# A nanobody against a Phycisphaerae tetratricopeptide repeat protein

The target, a tetratricopeptide repeat protein from Phycisphaerae: MSERIEQLQKLLETDPNDPFCLYGLAQEYGKEDDHEQAVAWYDRTLEADANYCYAYYHKAKSLDELDRTEEARETLERGIERAQAVGDEKALGELAGYLDALT

The starting nanobody, numbered sequentially like the target: QVQLQESGGGLVQPGGSLRLSCIASGRTDSLSFMGWFRQVPGKERTFVSGILWRSGLTYYVNSVKGRFTISRDRAKNTVYLQMNSLKPEDTAVYYCAAYDARSERYYWGQGTQVTVSS

Modelled complex:
């Protein structure tokens, strides 16, 4: 369990809504196969920045690992909407590609 | 290697219509998303409309909703953009785009000019 998680939690004491740190925590829990915590921290990331497009992608991956596939599809649809709204071509393609694969 | 060929651009009066077509060729078996982007000289390319290749779900930028309709014919590897009620601000070079899920990259056409002018 990780020095990285402890370091990121310490940084969040200074700025509790830093989306980069929140996303980093979600990623670390995902690396440890704690997908329930990963989803929770991706949700915190999206509360802080609803346009953090890759958080939708990775939240959906963790949901899929938890067999919550319908929630994964809904997450990807929301991510596609946000990616097109902010003009993130790469995220749009990746989110759309993953959603199409789940269909 | 995917090649995209656009057609259907041209000059039209405000309120007019055009239909763009884009044929995909080459290794198309993992294309997941196709659509259209447009670019005005001196500005970044922007999303217009797209369609998920397998499901047929469609997406539009707000400024074209209700005026543009995207569709596809999977048997012909072709995507269409029906553009109605055209406005001068729709003037741009329109690029066909296809996202390949295997290589995780876009392929782009050469572009077709759409000009809406009195």
């Amino acid at each position: 369990m990780s020095e990285r998680i402890e370091q990121l939690q310490k940084l969040l004491e200074t700025d509790p809504n830093d989306p980069f740190c929140l996303y980093g925590l979600a990623q670390e829990y995902g690396k440890e196969d704690d997908h329930e915590q990963a989803v929770a921290w991706y949700d915190r990331t999206l509360e802080a920045d609803a346009n953090y497009c890759y958080a939708y992608y990775h939240k959906a991956k963790s949901l899929d690992e938890l067999d919550r596939t319908e929630e994964a599809r809904e997450t990807l649809e929301r991510g596609i909407e946000r990616a097109q709204a902010v003009g993130d071509e790469k995220a749009l393609g990746e989110l759309a590609g993953y959603l199409d694969a789940l269909t | 290697q995917v090649q995209l060929q656009e057609s259907g651009g041209g000059l039209v009066q405000p309120g007019g219509s055009l239909r763009l077509s884009c044929i995909a060729s080459g290794r198309t078996d993992s294309l997941s998303f196709m659509g259209w982007f447009r670019q005005v000289p001196g500005k970044e390319r922007t999303f217009v409309s797209g369609i998920l290749w397998r499901s047929g779900l469609t997406y539009y930028v707000n400024s074209v909703k209700g005026r543009f309709t995207i569709s596809r014919d999977r048997a012909k590897n072709t995507v269409y953009l029906q553009m109605n009620s055209l406005k001068p601000e729709d003037t741009a070079v329109y690029y066909c785009a296809a996202y390949d899920a295997r290589s995780e990259r876009y392929y782009w056409g050469q572009g077709t000019q759409v000009t809406v002018s009195s």

All structures and effects on binding were computed, not measured, and reflect how a structure prediction model judged the interface.

## CDR3 against the target's E89 and G93

The first step was Y106R in the binder's CDR3, where the tyrosine lay against target E89 and G93 and hydrogen-bonded to their backbones. The variant ranked far worse, with no reliable binding pose. Arginine might seem a natural partner for glutamate, but this site probably needed a flat ring against the helix more than a charge.

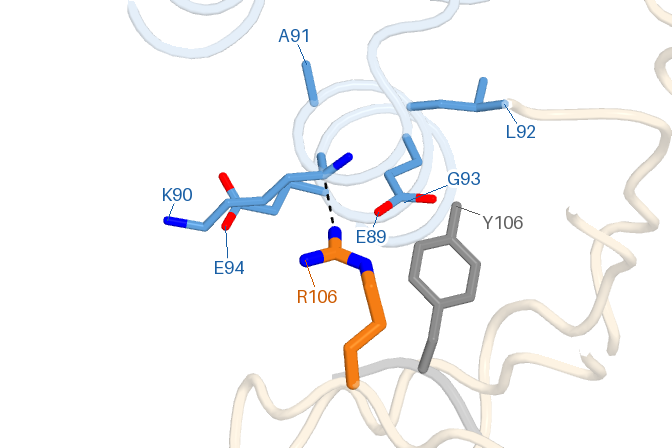
Y106R near target E89, L92 and G93, with the old side chain gray, the new one orange and target residues blue. In every panel, a dashed line is a polar contact in that particular model; some don't hold up in repeat predictions, and the text doesn't count them.

Y106W replaced the same tyrosine, on E89 and G93, with a larger ring. It ranked better and became the current lead. The tryptophan kept the E89 backbone hydrogen bond, gave up the one to G93, and packed on L92 and G93. Elsewhere, binder F33 lost touch with L92, and binder S55 lost its backbone hydrogen bond to target D100. Glycine leaves a helix surface exposed, and broader coverage of it plausibly outweighed those losses.

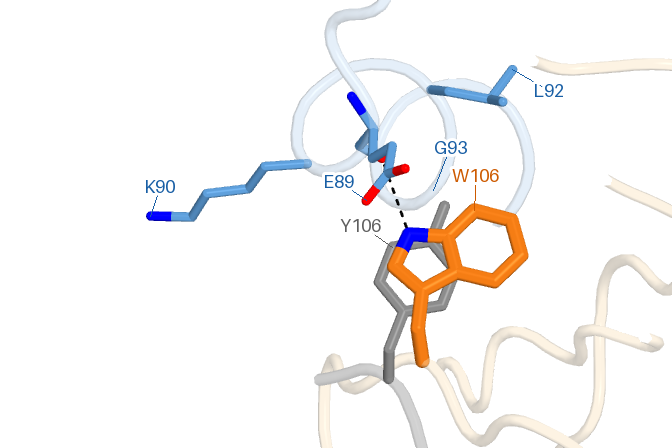
Y106W beside target E89, K90, L92 and G93.

## The CDR loops along the target's helices

R54T changed a CDR2 arginine that rested on target D100 and made a backbone hydrogen bond to it. The ranking held about level, so the swap was dropped. Threonine preserved the backbone bond and added another hydrogen bond to D100, suggesting that the positive charge was dispensable.

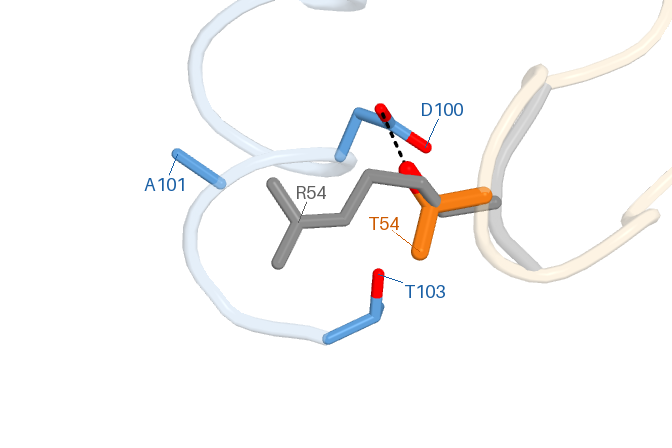
R54T with target D100, A101 and T103.

In CDR1, S32Y replaced a small serine that also sat against target D100. This came out far behind in the prediction, and the complex could not be modelled with confidence. The serine may have occupied a gap too tight for a ring.

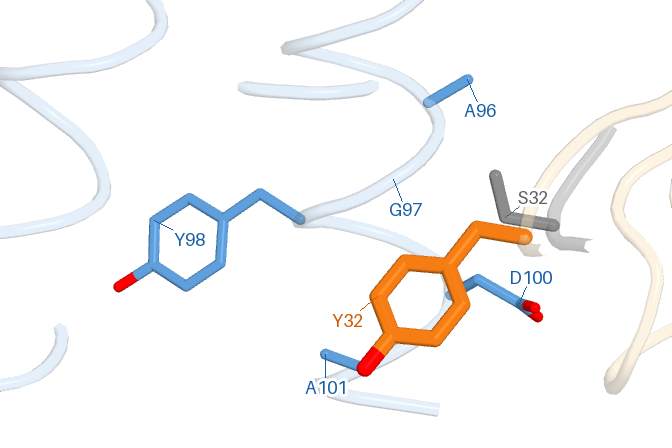
S32Y near target A96, G97 and D100.

Back in CDR3, Y99M exchanged a tyrosine lying across target G93 and E94. The swap was predicted to weaken binding greatly, leaving no dependable pose. Methionine is hydrophobic but flexible, and probably could not supply the ring's rigid, flat face.

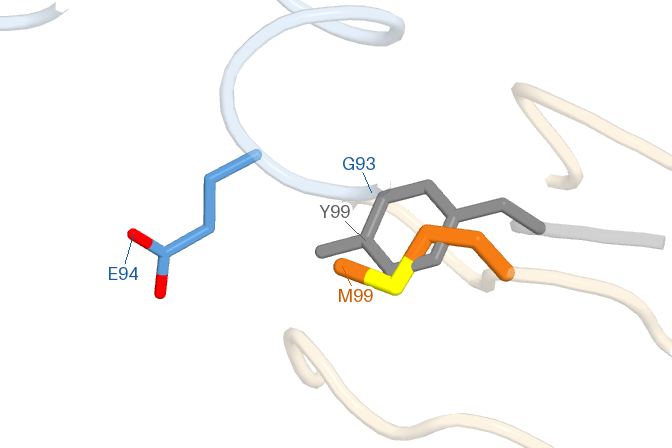
Y99M opposite target G93 and E94.

Y59R altered the CDR2 tyrosine that packed against target I80. It ranked worse than the current lead. The arginine turned to target E77 and formed a salt bridge, while binder E104 came close to the like-charged target E94. An exposed ion pair was likely poor compensation for uncovering the isoleucine.

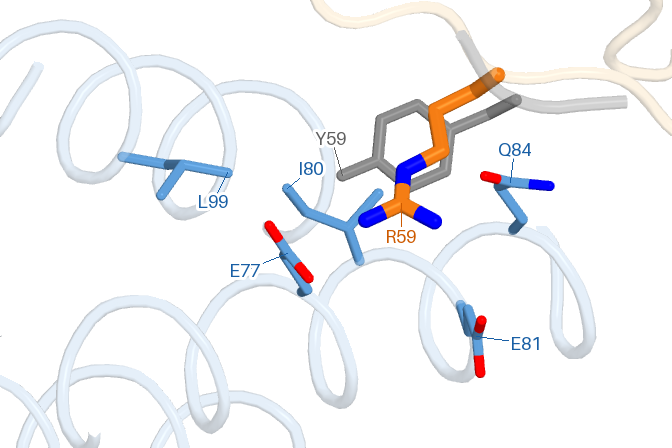
Y59R with target E77, I80 and Q84.

Y99S cut the tyrosine on target G93 and E94 down to a serine. The design ranked far worse, and its placement on the target became uncertain. Keeping a hydroxyl was evidently not enough; as with methionine, the missing ring was the likely cause.

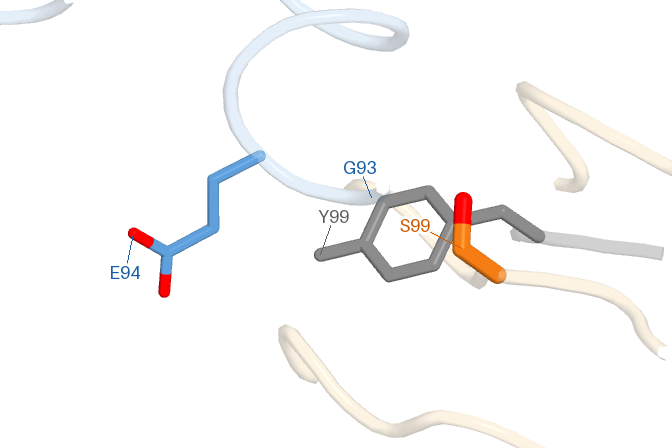
Y99S facing target G93 and E94.

S32L put a branched hydrophobic side chain in place of the serine touching target D100. It fell far behind in the prediction, without a trustworthy pose. Leucine and tyrosine are both much bulkier than serine, which pointed to crowding, possibly combined with burial of the aspartate's charge.

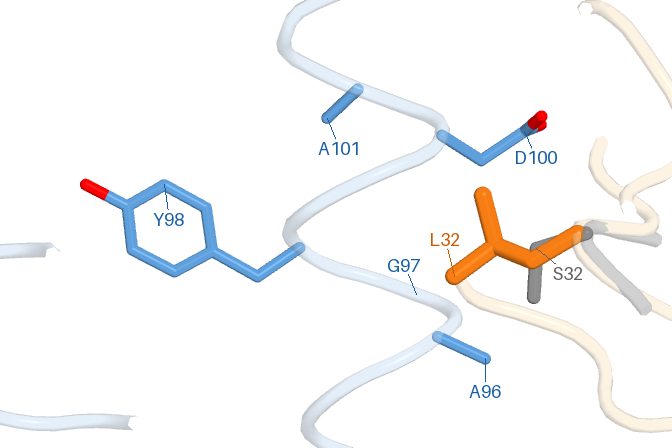
S32L, laid onto the earlier design's pose, near target A96, G97 and D100.

Y99W substituted tryptophan for the tyrosine over target G93 and E94. This was predicted to strengthen binding, and it joined W106 in the current lead. The indole retained those contacts, reached K90 and hydrogen-bonded to the G93 backbone. Binder F33 regained target L92, although binder E104 now sat near target E94. A wider aromatic face with its own hydrogen-bond donor appeared well suited to this exposed backbone.

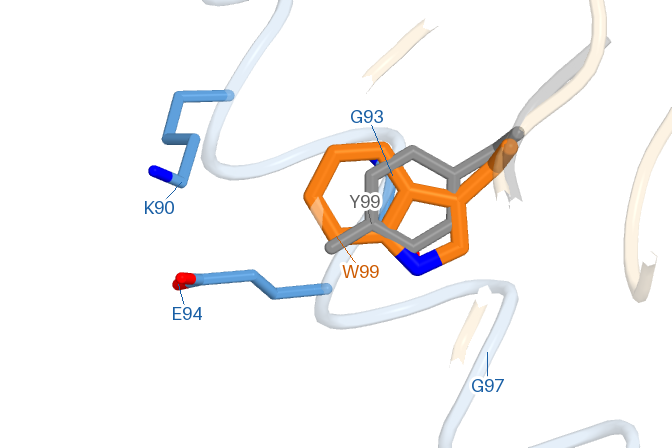
Y99W with target K90, G93, E94 and G97.

## Around the target's L92, A96 and D100

W53T replaced a CDR2 tryptophan that only grazed target D100. The prediction was essentially unchanged, and the tryptophan stayed. Threonine made a hydrogen bond to D100, but polar bonds at a solvent-exposed edge often gain little over those to water.

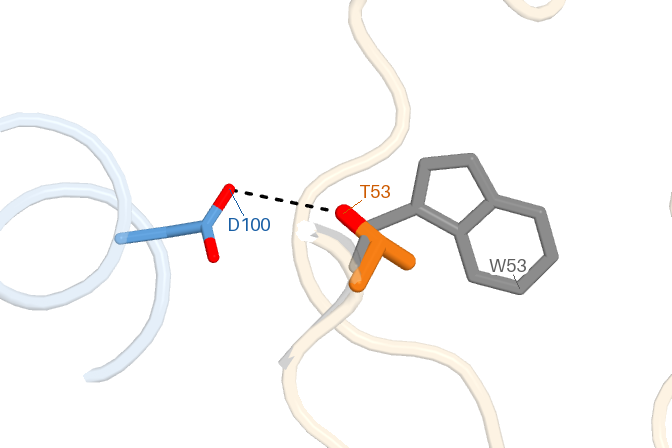
W53T next to target D100.

F33Q changed the CDR1 phenylalanine that packed on target L92 and A96. The variant ranked far worse. Glutamine found a hydrogen bond to the G93 backbone, but the hydrophobic packing disappeared, and binder S32 lost contact with target D100. The polar bond apparently could not replace a ring on this nonpolar patch.

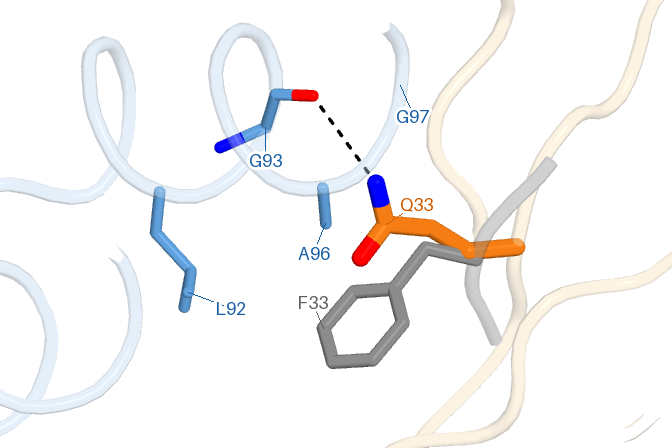
F33Q among target L92, G93, A96 and G97.

In CDR2, L52Y replaced a leucine nestled against target A96, L99 and D100. A large weakening of binding was predicted, and no convincing pose emerged. The ring and its hydroxyl may have been too much for a space that leucine already filled.

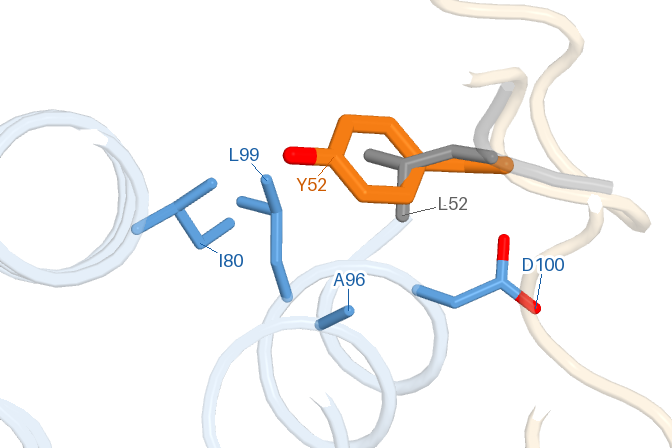
L52Y near target I80, A96, L99 and D100.

W106M exchanged the tryptophan that covered target E89, L92 and G93 and bonded to the E89 backbone. It came out behind the current lead in the prediction. Methionine merely brushed E89 and G93. Binder S55 recovered its backbone bond to target D100, but binder F33 lost L92. Taken with the arginine result, this suggested that position 106 needed an aromatic ring, not just a long side chain.

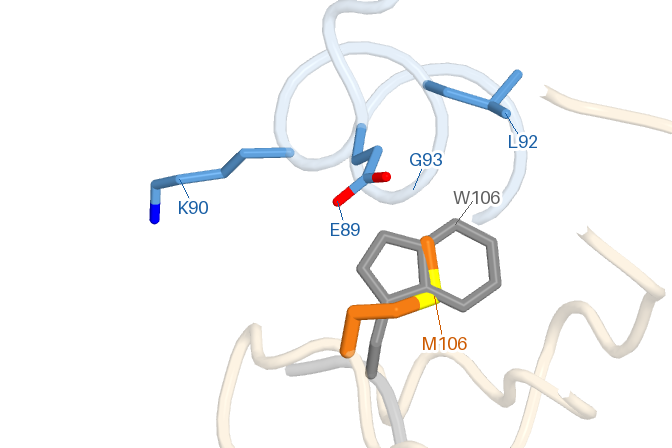
W106M beside target E89, L92 and G93.

L52F returned to the leucine on target A96, L99 and D100. The design ranked worse, though less severely than with tyrosine. Phenylalanine kept those contacts and reached I80, but binder F33 lost target L92, and binder R54 traded its backbone hydrogen bond to D100 for a salt bridge. The extra bulk probably shifted the surrounding loops, so touching more of the target did not mean fitting it better.

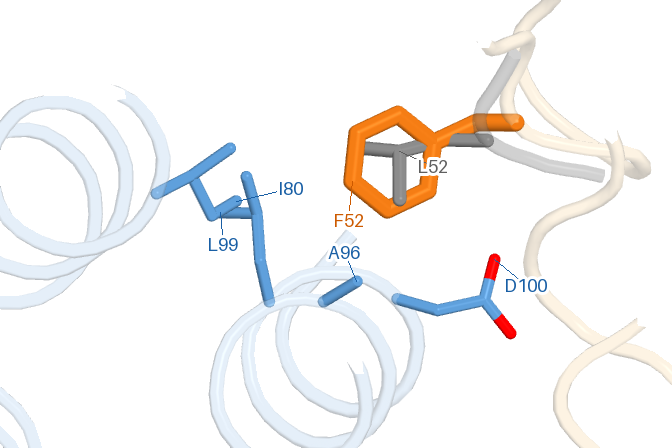
L52F with target I80, A96, L99 and D100.

## The edges near the target's G97, E94 and D100

A101N changed an alanine in the binder's CDR3 that had no consistent contact with the target. It came out ahead in the prediction and was carried forward with both tryptophans. The asparagine packed on target G97 and hydrogen-bonded to its backbone, while binder R54 gained a hydrogen bond to the backbone of target T103. The short amide probably helped by reaching another exposed glycine without sacrificing existing packing.

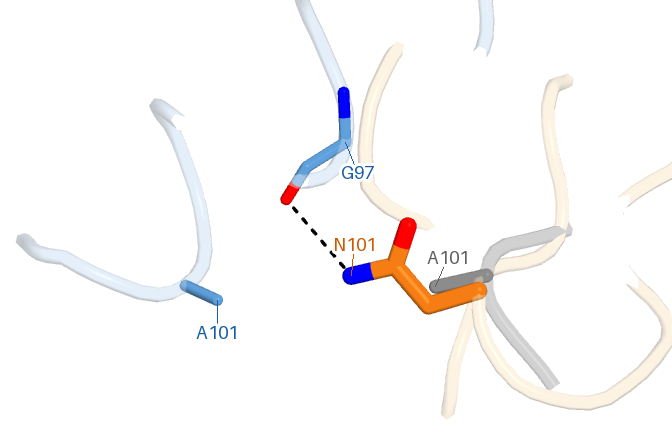
Binder swap A101N near target G97 and the target's own A101.

E104N removed the negative charge of a CDR3 glutamate lying close to target E94. It ranked about the same as the current lead and was not kept. Asparagine packed against E94, hydrogen-bonded to it and made a backbone hydrogen bond to target K90. These contacts looked favorable and did not explain the flat result.

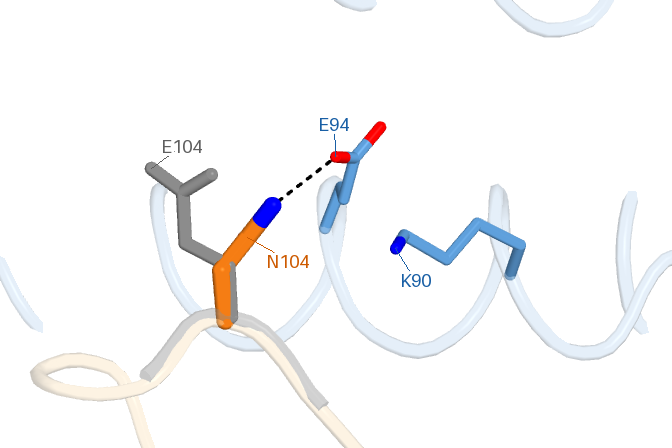
E104N with target K90 and E94.

S32Y was tried again, now with W99 and N101 present and the serine still against target D100. It ranked far worse and gave no credible pose. The CDR3 changes had apparently made no more room at this CDR1 position.

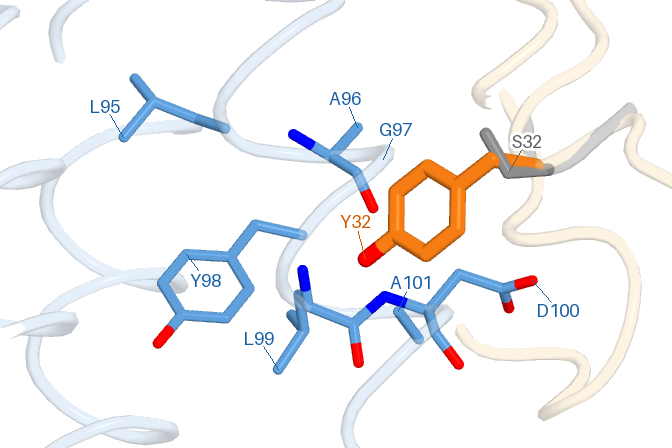
S32Y, laid onto the earlier design's pose, near target A96, G97, L99 and D100.

## The assembled interface

The best design carried Y106W, Y99W and A101N, all in CDR3. It ranked far better than the starting nanobody, and its interface was predicted with confidence.

Its sequence: QVQLQESGGGLVQPGGSLRLSCIASGRTDSLSFMGWFRQVPGKERTFVSGILWRSGLTYYVNSVKGRFTISRDRAKNTVYLQMNSLKPEDTAVYYCAAWDNRSERWYWGQGTQVTVSS

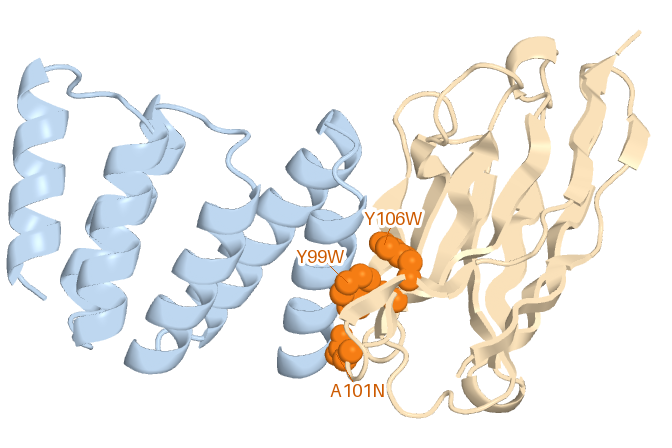
The whole final complex, with the target pale blue, the binder pale orange and the side chains that differ from the start as orange spheres.

## What this target wants from a binder

Above all, the predictions favored broad aromatic faces on the helical stretch from target E89 to E94, where G93 left the backbone accessible. Tryptophan did best of the residues tried at binder positions 99 and 106, combining packing with a hydrogen bond to the target backbone. At binder position 101, asparagine reached target G97 in a similar way.

On the nonpolar surface, the predictions favored keeping binder F33 against target L92 and A96, binder L52 against target A96 and L99, and binder Y59 against target I80. The binder's framework contributed too: F47 packed on Q84 and L92, F37 and W108 flanked E89, and R45 formed a salt bridge with it. These framework residues were never varied, so their importance remained untested.

Near target D100, the small serine was preferred at binder position 32, whereas positions 53 and 54 each tolerated threonine. Position 104 likewise accepted asparagine without clear benefit.

The predictions argued against bulk at binder positions 32 and 52, and against giving up the rings at 33, 59, 99 and 106. Although this face of the target is acidic, neither introduced arginine ranked as well as the tyrosine it replaced. Hydrogen bonds were favored when they came with close packing on the helix, and a new polar contact alone was a poor guide to a better design.